# Tuning a nanobody against a beta-propeller surface

The surface this nanobody covers is a patch of beta strands and adjoining loops, with aromatic and aliphatic side chains lying near a few charged ones. It belongs to the WD repeat-containing protein 54 beta-propeller domain-containing protein of Hemiselmis andersenii, and the sequence used may be just one domain.

Target sequence: MRAPGECITAVRLRANLCIASTVLGKIFIFNVDSRAIIADIQAHARACAAIAIHPLNLVIASVSEDTHWVVWNLDRVEKQEIEAIASGTVKDKMLCGVSFTGERGKDLHLAAFDSEYIFHLEGDPVPG

Starting nanobody: QVQLVETGGGLVQTGGSLRLSCKASGRISSVLAFGWFRQAPGKERDFVAKIERAFGWTTYADSVKGRFTISRDNASNMVYLLMNNLKPEDTAVYYCAAEVPLRRGGQPLFEFAYWGQGTQVTVSS

Co-folded model of the target and the binder:
């Protein structure tokens, strides 16, 4: 699958949605059934190197060579309403990998170019 | 239009502990993260800790890692800062702050735009 006019860096699928990131920092979301672009997000200032989809929710994380990570709520994507619901940076690190991990997807792991470490964002404990 | 009110400051001896509380009210749905900042007399305001509202992800300044813990209770809109092993250099006015999205074209930018009045923490030798 190809985003219009741009090189694709990552592709992820969930149900009838195809989510693609590009070297220019954009995220495109396509409806696979209609083959229509339903969202076009200028997410990052530089290449958006990776995307992760939350295991339980229609939520994605994107990471970029601009050192930023962003989490997006896609619950209302069919109405073309996309919200950034969290963001941060790993100082001086160009990010190249992202994954939701842990119980119920509560954590985020980030990978960066030239780093010996995987960065771990630990979420809330499970209630109980 | 987020109001933040800090409580729990006071005088404590070196090595002691203190817990700050912050009550948030108003348009809380727009808040993405809460933070604590501090400002000593004659110094710039410094970042202390931040907690993402949705996932509870935390970030700490190096000077407080291992000693301070930020937490929150989304049901009550409370934010907490537990400060252990306090040192005289922790003396400052502590501010609770709320981070919200900025509208700057297509790229997301987030800023701590709402601030409490501050609460004094004094750590005696």
């Amino acid at each position: 699958m190809r985003a219009p006019g741009e090189c694709i860096t990552a592709v992820r699928l969930r149900a009838n949605l195809c989510i693609a990131s590009t070297v220019l920092g954009k995220i495109f979301i396509f409806n696979v059934d209609s083959r229509a672009i339903i969202a076009d997000i200028q997410a990052h200032a530089r290449a958006c190197a990776a995307i992760a989809i939350h295991p339980l929710n229609l939520v994605i994380a994107s990471v970029s060579e601009d050192t930023h990570w962003v989490v997006w709520n896609l619950d209302r994507v069919e109405k073309q309403e996309i919200e950034a619901i969290a963001s941060g940076t790993v100082k001086d690190k160009m990010l190249c990998g992202v994954s939701f991990t842990g119980e119920r997807g509560k954590d985020l792991h980030l990978a960066a170019f030239d780093s010996e470490y995987i960065f771990h964002l630990e979420g809330d404990p499970v209630p109980g | 239009q987020v109001q933040l009110v800090e409580t729990g400051g006071g005088l404590v001896q070196t090595g002691g502990s203190l817990r700050l509380s912050c009550k948030a009210s108003g348009r809380i749905s727009s808040v993405l993260a809460f933070g604590w900042f501090r400002q000593a007399p004659g110094k710039e305001r410094d970042f202390v800790a931040k907690i993402e509202r949705a996932f509870g992800w935390t970030t700490y300044a190096d000077s407080v890692k291992g000693r301070f813990t930020i937490s929150r209770d989304n049901a009550s809109n409370m934010v907490y800062l537990l400060m252990n092993n306090l040192k005289p250099e922790d003396t400052a006015v502590y501010y609770c702050a709320a981070e919200v999205p900025l509208r700057r074209g297509g790229q997301p930018l987030f800023e701590f735009a709402y601030w409490g009045q501050g609460t004094q923490v004094t750590v005696s030798s």

All structures and binding changes here are computational predictions, not laboratory observations. Each step mutates the template, meaning the best design so far, and is compared with it. Mutations are always in the binder.

## The target strand from Ala84 to Ser87

Step 1 applies p.Gly106Leu + p.Phe110His to CDR3. Binder Gly106 grazes target Gln42, while binder Phe110 rests on target Ala84, Ala86 and Ser87. Computed binding goes down, and the starting design remains the template. The variant cannot be placed reliably on the target. A polar ring may suit the alanines poorly, or leucine may restrict the loop.

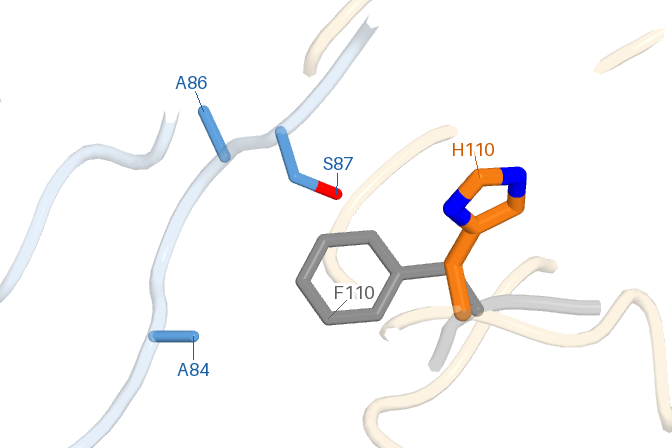
The p.Phe110His site with target Ala84, Ala86 and Ser87, showing the old side chain in gray, the new one in orange and target residues in blue. In every panel, a dashed line is a polar contact in that particular model; the description keeps to bonds found in a majority of the models.

Step 2 makes p.Glu52Gln in CDR2, where the glutamate only brushes target Trp69, Ala86 and Ser87. The variant is predicted to bind far better and becomes the template. Gln52 settles against target Trp69 and Ala86 and hydrogen-bonds to the Ser87 backbone. Glutamine is about the size of glutamate, but it is neutral and can donate a hydrogen bond, which probably makes it easier to bury here. Neighbors adjust too: binder Leu32 and Phe55 gain contact with target Ala86, although Phe55 loses a backbone hydrogen bond to target Asp124.

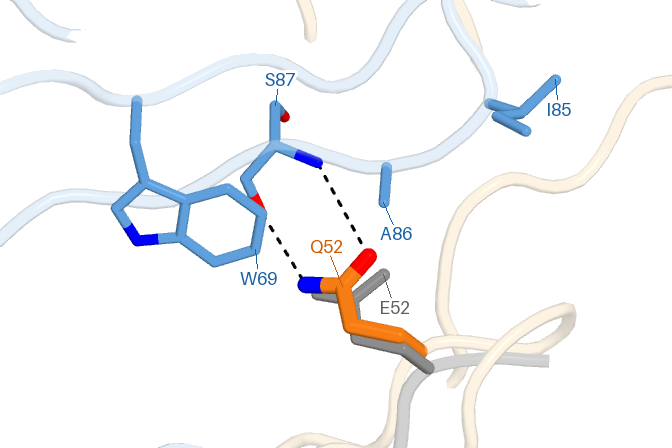
The p.Glu52Gln site with target Trp69, Ile85, Ala86 and Ser87.

Step 3 combines p.Ser29Gly + p.Phe110Ala. Binder Ser29 lightly touches target Glu83, and Phe110 now lies against target Val70, Ala84 and Ser87. The pair is predicted to bind worse and is dropped. Gly29 has no lasting contact, Ala110 scarcely reaches target Ser87, and binder Lys50 loses its hydrogen bond to that serine's backbone. Removing the ring is the likelier cause, though extra flexibility in CDR1 could contribute.

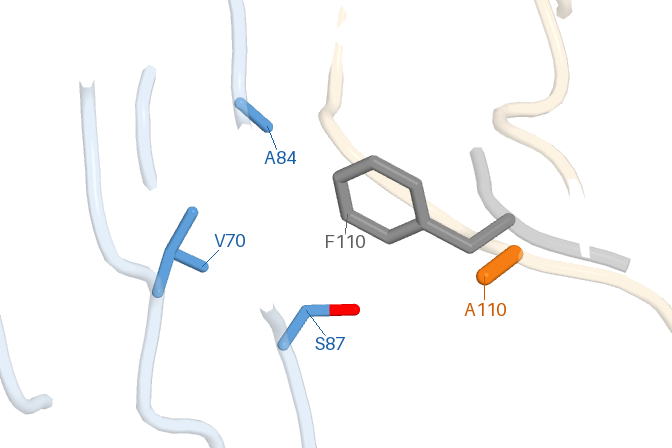
The p.Phe110Ala site with target Val70, Ala84 and Ser87.

## CDR2 and the surface around target Trp69 and Asp124

Step 4 introduces p.Gly56Pro + p.Trp57Leu. Binder Gly56 skims target Glu122 and Asp124. Binder Trp57 sits among target Trp69, Val71, Asp107, Leu108, Leu121 and Glu122, and hydrogen-bonds to the backbone of target Lys106. Computed binding goes down sharply, so the template stays. No dependable bound structure emerges. Leucine lacks the indole's breadth and its hydrogen-bond donor, and proline may distort the turn.

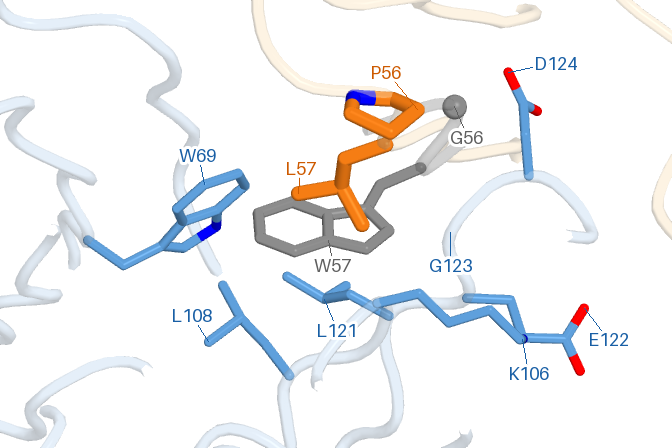
The p.Gly56Pro + p.Trp57Leu sites with target residues including Trp69, Lys106, Leu108, Leu121 and Asp124.

In step 5, p.Phe55His + p.Gly56Arg replaces the same glycine and a ring that contacts target Val71, Ile85 and Ala86. This variant is predicted to bind much worse and is set aside. Its position on the target is uncertain, but both mutations add polarity beside a nonpolar patch, which may be costly.

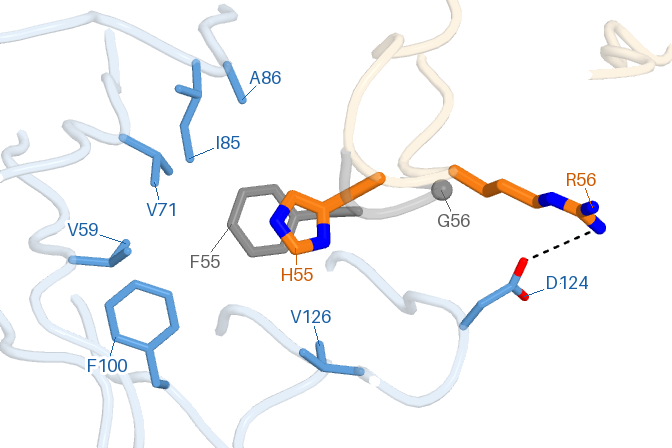
The p.Phe55His + p.Gly56Arg sites with target residues including Val71, Ile85, Ala86 and Asp124.

Step 6 tries p.Leu32Ile + p.Phe55Arg. Both original residues lean on target Ile85 and Ala86, and Phe55 also meets target Val71. Computed binding falls a long way, and neither mutation is kept. There is no trustworthy complex to inspect. Burying a charge among hydrocarbon side chains seems more disruptive than exchanging leucine for its isomer.

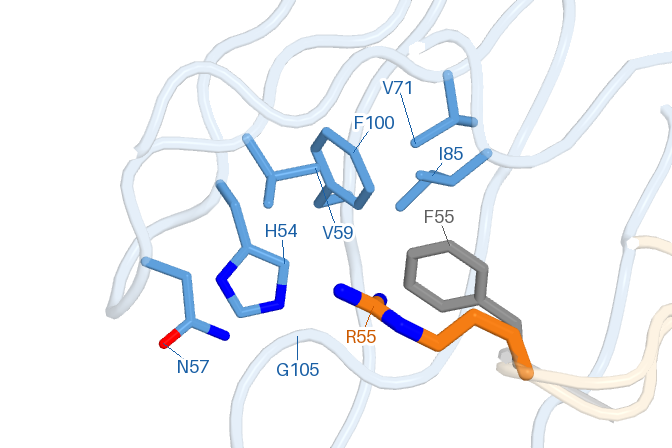
The p.Phe55Arg site with target residues including Val59, Val71, Ile85 and Phe100.

Step 7, p.Gly56Ala + p.Pro108Lys, alters the glycine near target Asp124 and a CDR3 proline resting on target Ala43 and Trp72. The design is predicted to bind far worse and is discarded. Lys108 finds no stable partner. Ala56 presses against target Asp124, whose salt bridge with binder framework residue Arg72 disappears. Either the lost proline packing or the broken bridge could account for the drop.

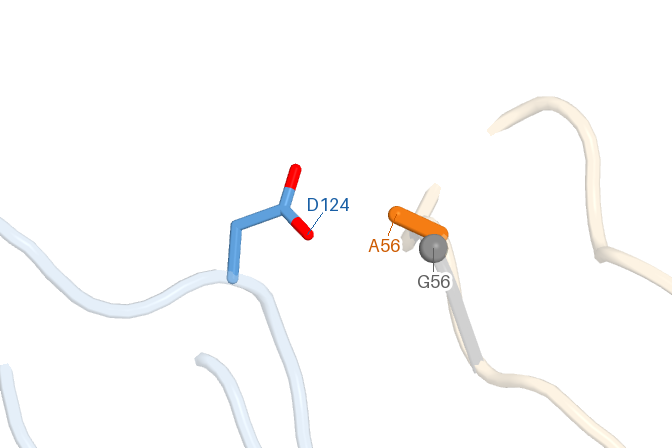
The p.Gly56Ala site with target Asp124.

Step 8 pairs p.Gly56Phe + p.Phe110Gly, adding a ring where glycine skirts target Glu122 and Asp124 and removing the one on target Val70, Ala84 and Ser87. Computed binding goes down steeply, leaving the template unchanged. Phe56 merely grazes target Glu122 and Gly123, and Gly110 hardly meets target Ser87. Binder Lys50 again loses its hydrogen bond, and binder Leu32 and Gln52 come away from target Ala86. The echo of step 3 suggests that Phe110 also helps seat other binder residues.

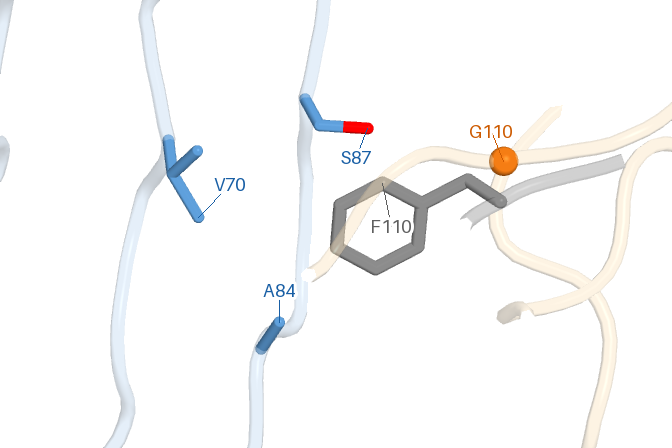
The p.Phe110Gly site with target Val70, Ala84 and Ser87.

## Across the three binding loops

Step 9 makes p.Arg103Tyr + p.Leu109Ile at CDR3 positions that have no persistent contact with the target. Computed binding goes up, and both mutations enter the template. Neither new residue engages the target steadily, and binder Pro108 loses touch with target Ala43, so the contacts do not explain the gain.

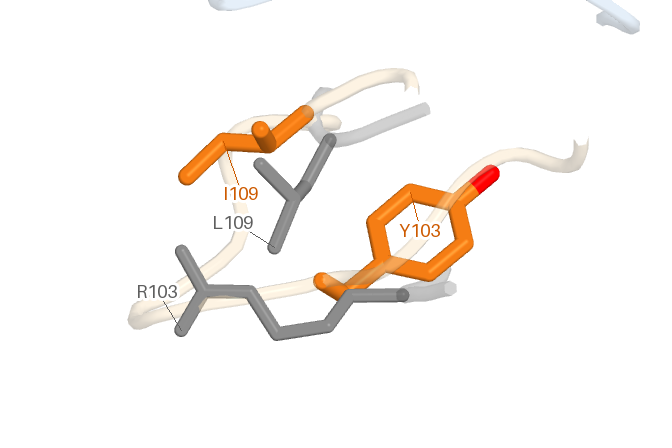
The p.Arg103Tyr + p.Leu109Ile sites, with no target residue near enough to draw.

Step 10 applies p.Trp57Leu alone. The tryptophan spans target Trp69, Val71, Leu108, Leu121 and Glu122 and bonds to the target Lys106 backbone. The variant is predicted to bind far worse, so Trp57 stays. No convincing bound arrangement is found. Leucine is thus damaging even without the proline of step 4, suggesting that a hydrophobic side chain alone is not enough here.

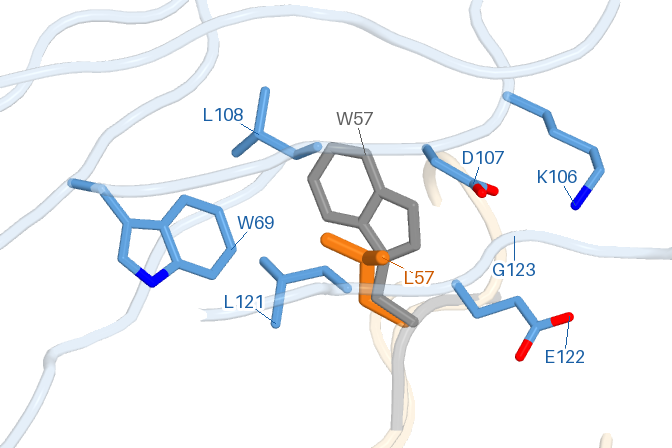
The p.Trp57Leu variant laid onto the earlier design's pose, with target residues including Trp69, Lys106, Leu108 and Leu121.

Step 11 introduces p.Leu32Glu + p.Lys50Pro. Binder Leu32 covers target Ala84, Ile85 and Ala86, while Lys50 hydrogen-bonds to the target Ser87 backbone. Computed binding drops heavily, and the pair is left behind. The model cannot settle on a placement. Glutamate would bring charge to a nonpolar stretch, while proline would remove the bonding amine and could disturb the binder's own strand.

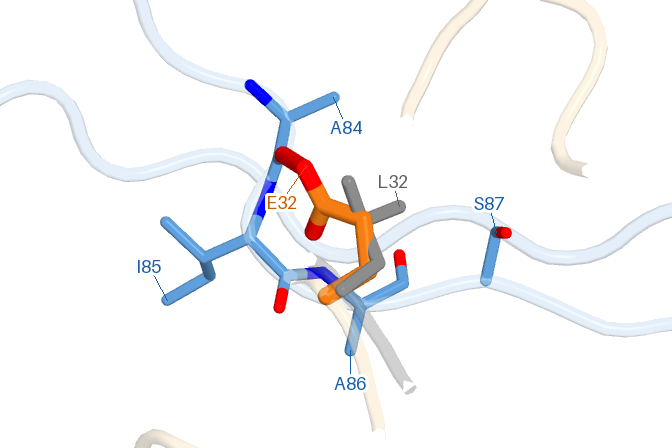
The p.Leu32Glu site with target Ala84, Ile85, Ala86 and Ser87.

## The target segment from Gln42 to Ala45

Step 12 combines p.Leu32Ile + p.Gln107Arg. The leucine lies along target Ala84 to Ala86, and the glutamine contacts target Gln42. This design is predicted to bind better and takes over as the template. Arg107 stretches across target Gln42, Ala43, His44 and Ala45, while Ile32 retains target Ile85 and Ala86. Binder Tyr103 also gains a hydrogen bond to the target Ala84 backbone. Wider CDR3 contact is a plausible reason, though neither mutation is tested alone. Since Ile32 is tolerated here, Arg55 looks the likelier problem in step 6.

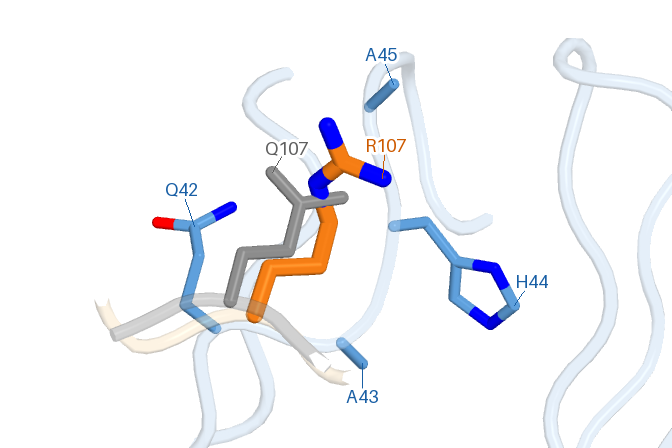
The p.Gln107Arg site with target Gln42, Ala43, His44 and Ala45.

Step 13, p.Arg107Pro, replaces the arginine lying across target Gln42 to Ala45. Computed binding is essentially unchanged, and the template keeps arginine. Proline covers the same target residues, which suggests that fit against this segment matters more than positive charge.

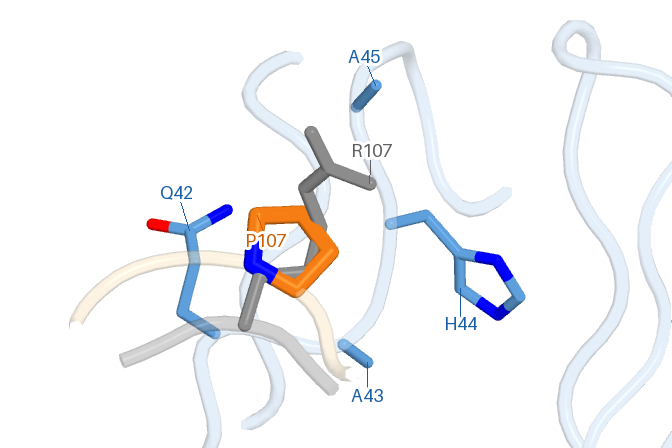
The p.Arg107Pro site with target Gln42, Ala43, His44 and Ala45.

Step 14 makes p.Arg107Asn + p.Phe110Val, changing that arginine together with the ring on target Val70, Ala84 and Ser87. The result is predicted to bind much worse and is not carried forward. Asn107 only brushes target Gln42, Val110 just reaches target Ser87, and binder Tyr103 loses its hydrogen bond. Thinner packing at both sites probably contributes.

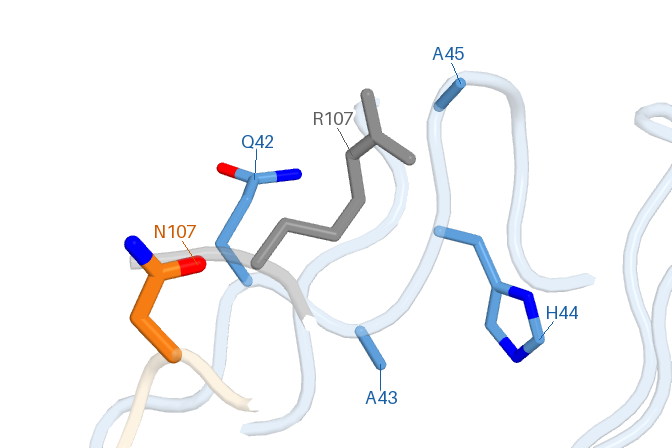
The p.Arg107Asn site with target Gln42, Ala43, His44 and Ala45.

## The patch around target Leu108 and Leu121

Step 15 tries p.Gly56Arg + p.Trp57Phe. Binder Gly56 still skims target Glu122 and Asp124. Binder Trp57 contacts target Trp69, Val71, Phe100, Asp107, Leu108, Leu121 and Glu122, and bonds to the Lys106 backbone. Computed binding goes down greatly, and the template stands. Phe57 keeps part of the packing but loses the hydrogen bond and target Val71, Phe100 and Glu122. Binder Phe55 leaves target Ile85 and Ala86. Arg56 rests on target Asp124, and binder Arg72 loses its salt bridge, as in step 7. The smaller ring, crowding at position 56, or both may be responsible.

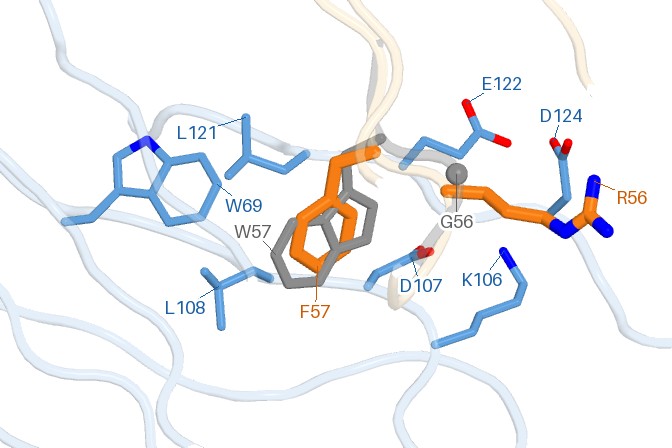
The p.Gly56Arg + p.Trp57Phe sites with target residues including Trp69, Lys106, Leu108, Leu121 and Asp124.

## The whole interface

The best design is the template from step 12, carrying p.Leu32Ile + p.Glu52Gln + p.Arg103Tyr + p.Gln107Arg + p.Leu109Ile. It is predicted to bind far better than the starting nanobody, and its interface is modelled with confidence.

Final nanobody: QVQLVETGGGLVQTGGSLRLSCKASGRISSVIAFGWFRQAPGKERDFVAKIQRAFGWTTYADSVKGRFTISRDNASNMVYLLMNNLKPEDTAVYYCAAEVPLYRGGRPIFEFAYWGQGTQVTVSS

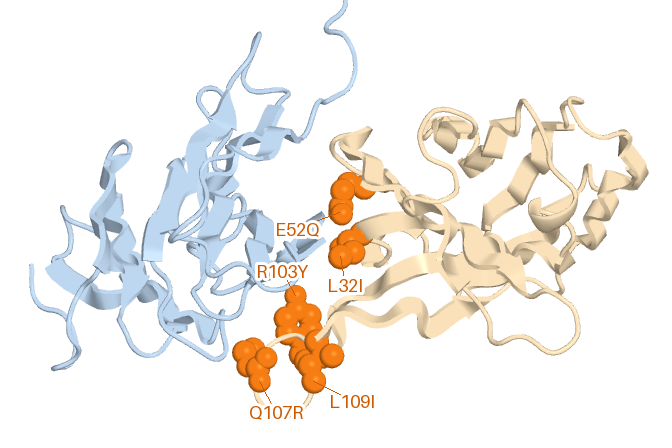
The final complex, with the target pale blue, the binder pale orange and side chains that differ from the start as orange spheres.

The predictions favor a binder that covers this target's nonpolar side chains while hydrogen-bonding to its backbone. The clearest evidence, from single mutations, supports neutral glutamine over glutamate at binder position 52 and tryptophan over leucine at 57. Paired mutations point less directly to phenylalanine at 55 and 110, leucine or isoleucine at 32, lysine at 50 and proline at 108. Binder position 107 accepts arginine or proline, both of which lie along target Gln42 to Ala45, and binder Tyr103 and Ile109 are favored as a pair.

The predictions argue against charge at binder positions 32 and 55, and against smaller side chains at 57 and 110. They also favor keeping Gly56 and the nearby salt bridge from binder Arg72 to target Asp124: every variant that replaces this glycine is predicted to bind far worse, although each carries a second mutation that could be to blame.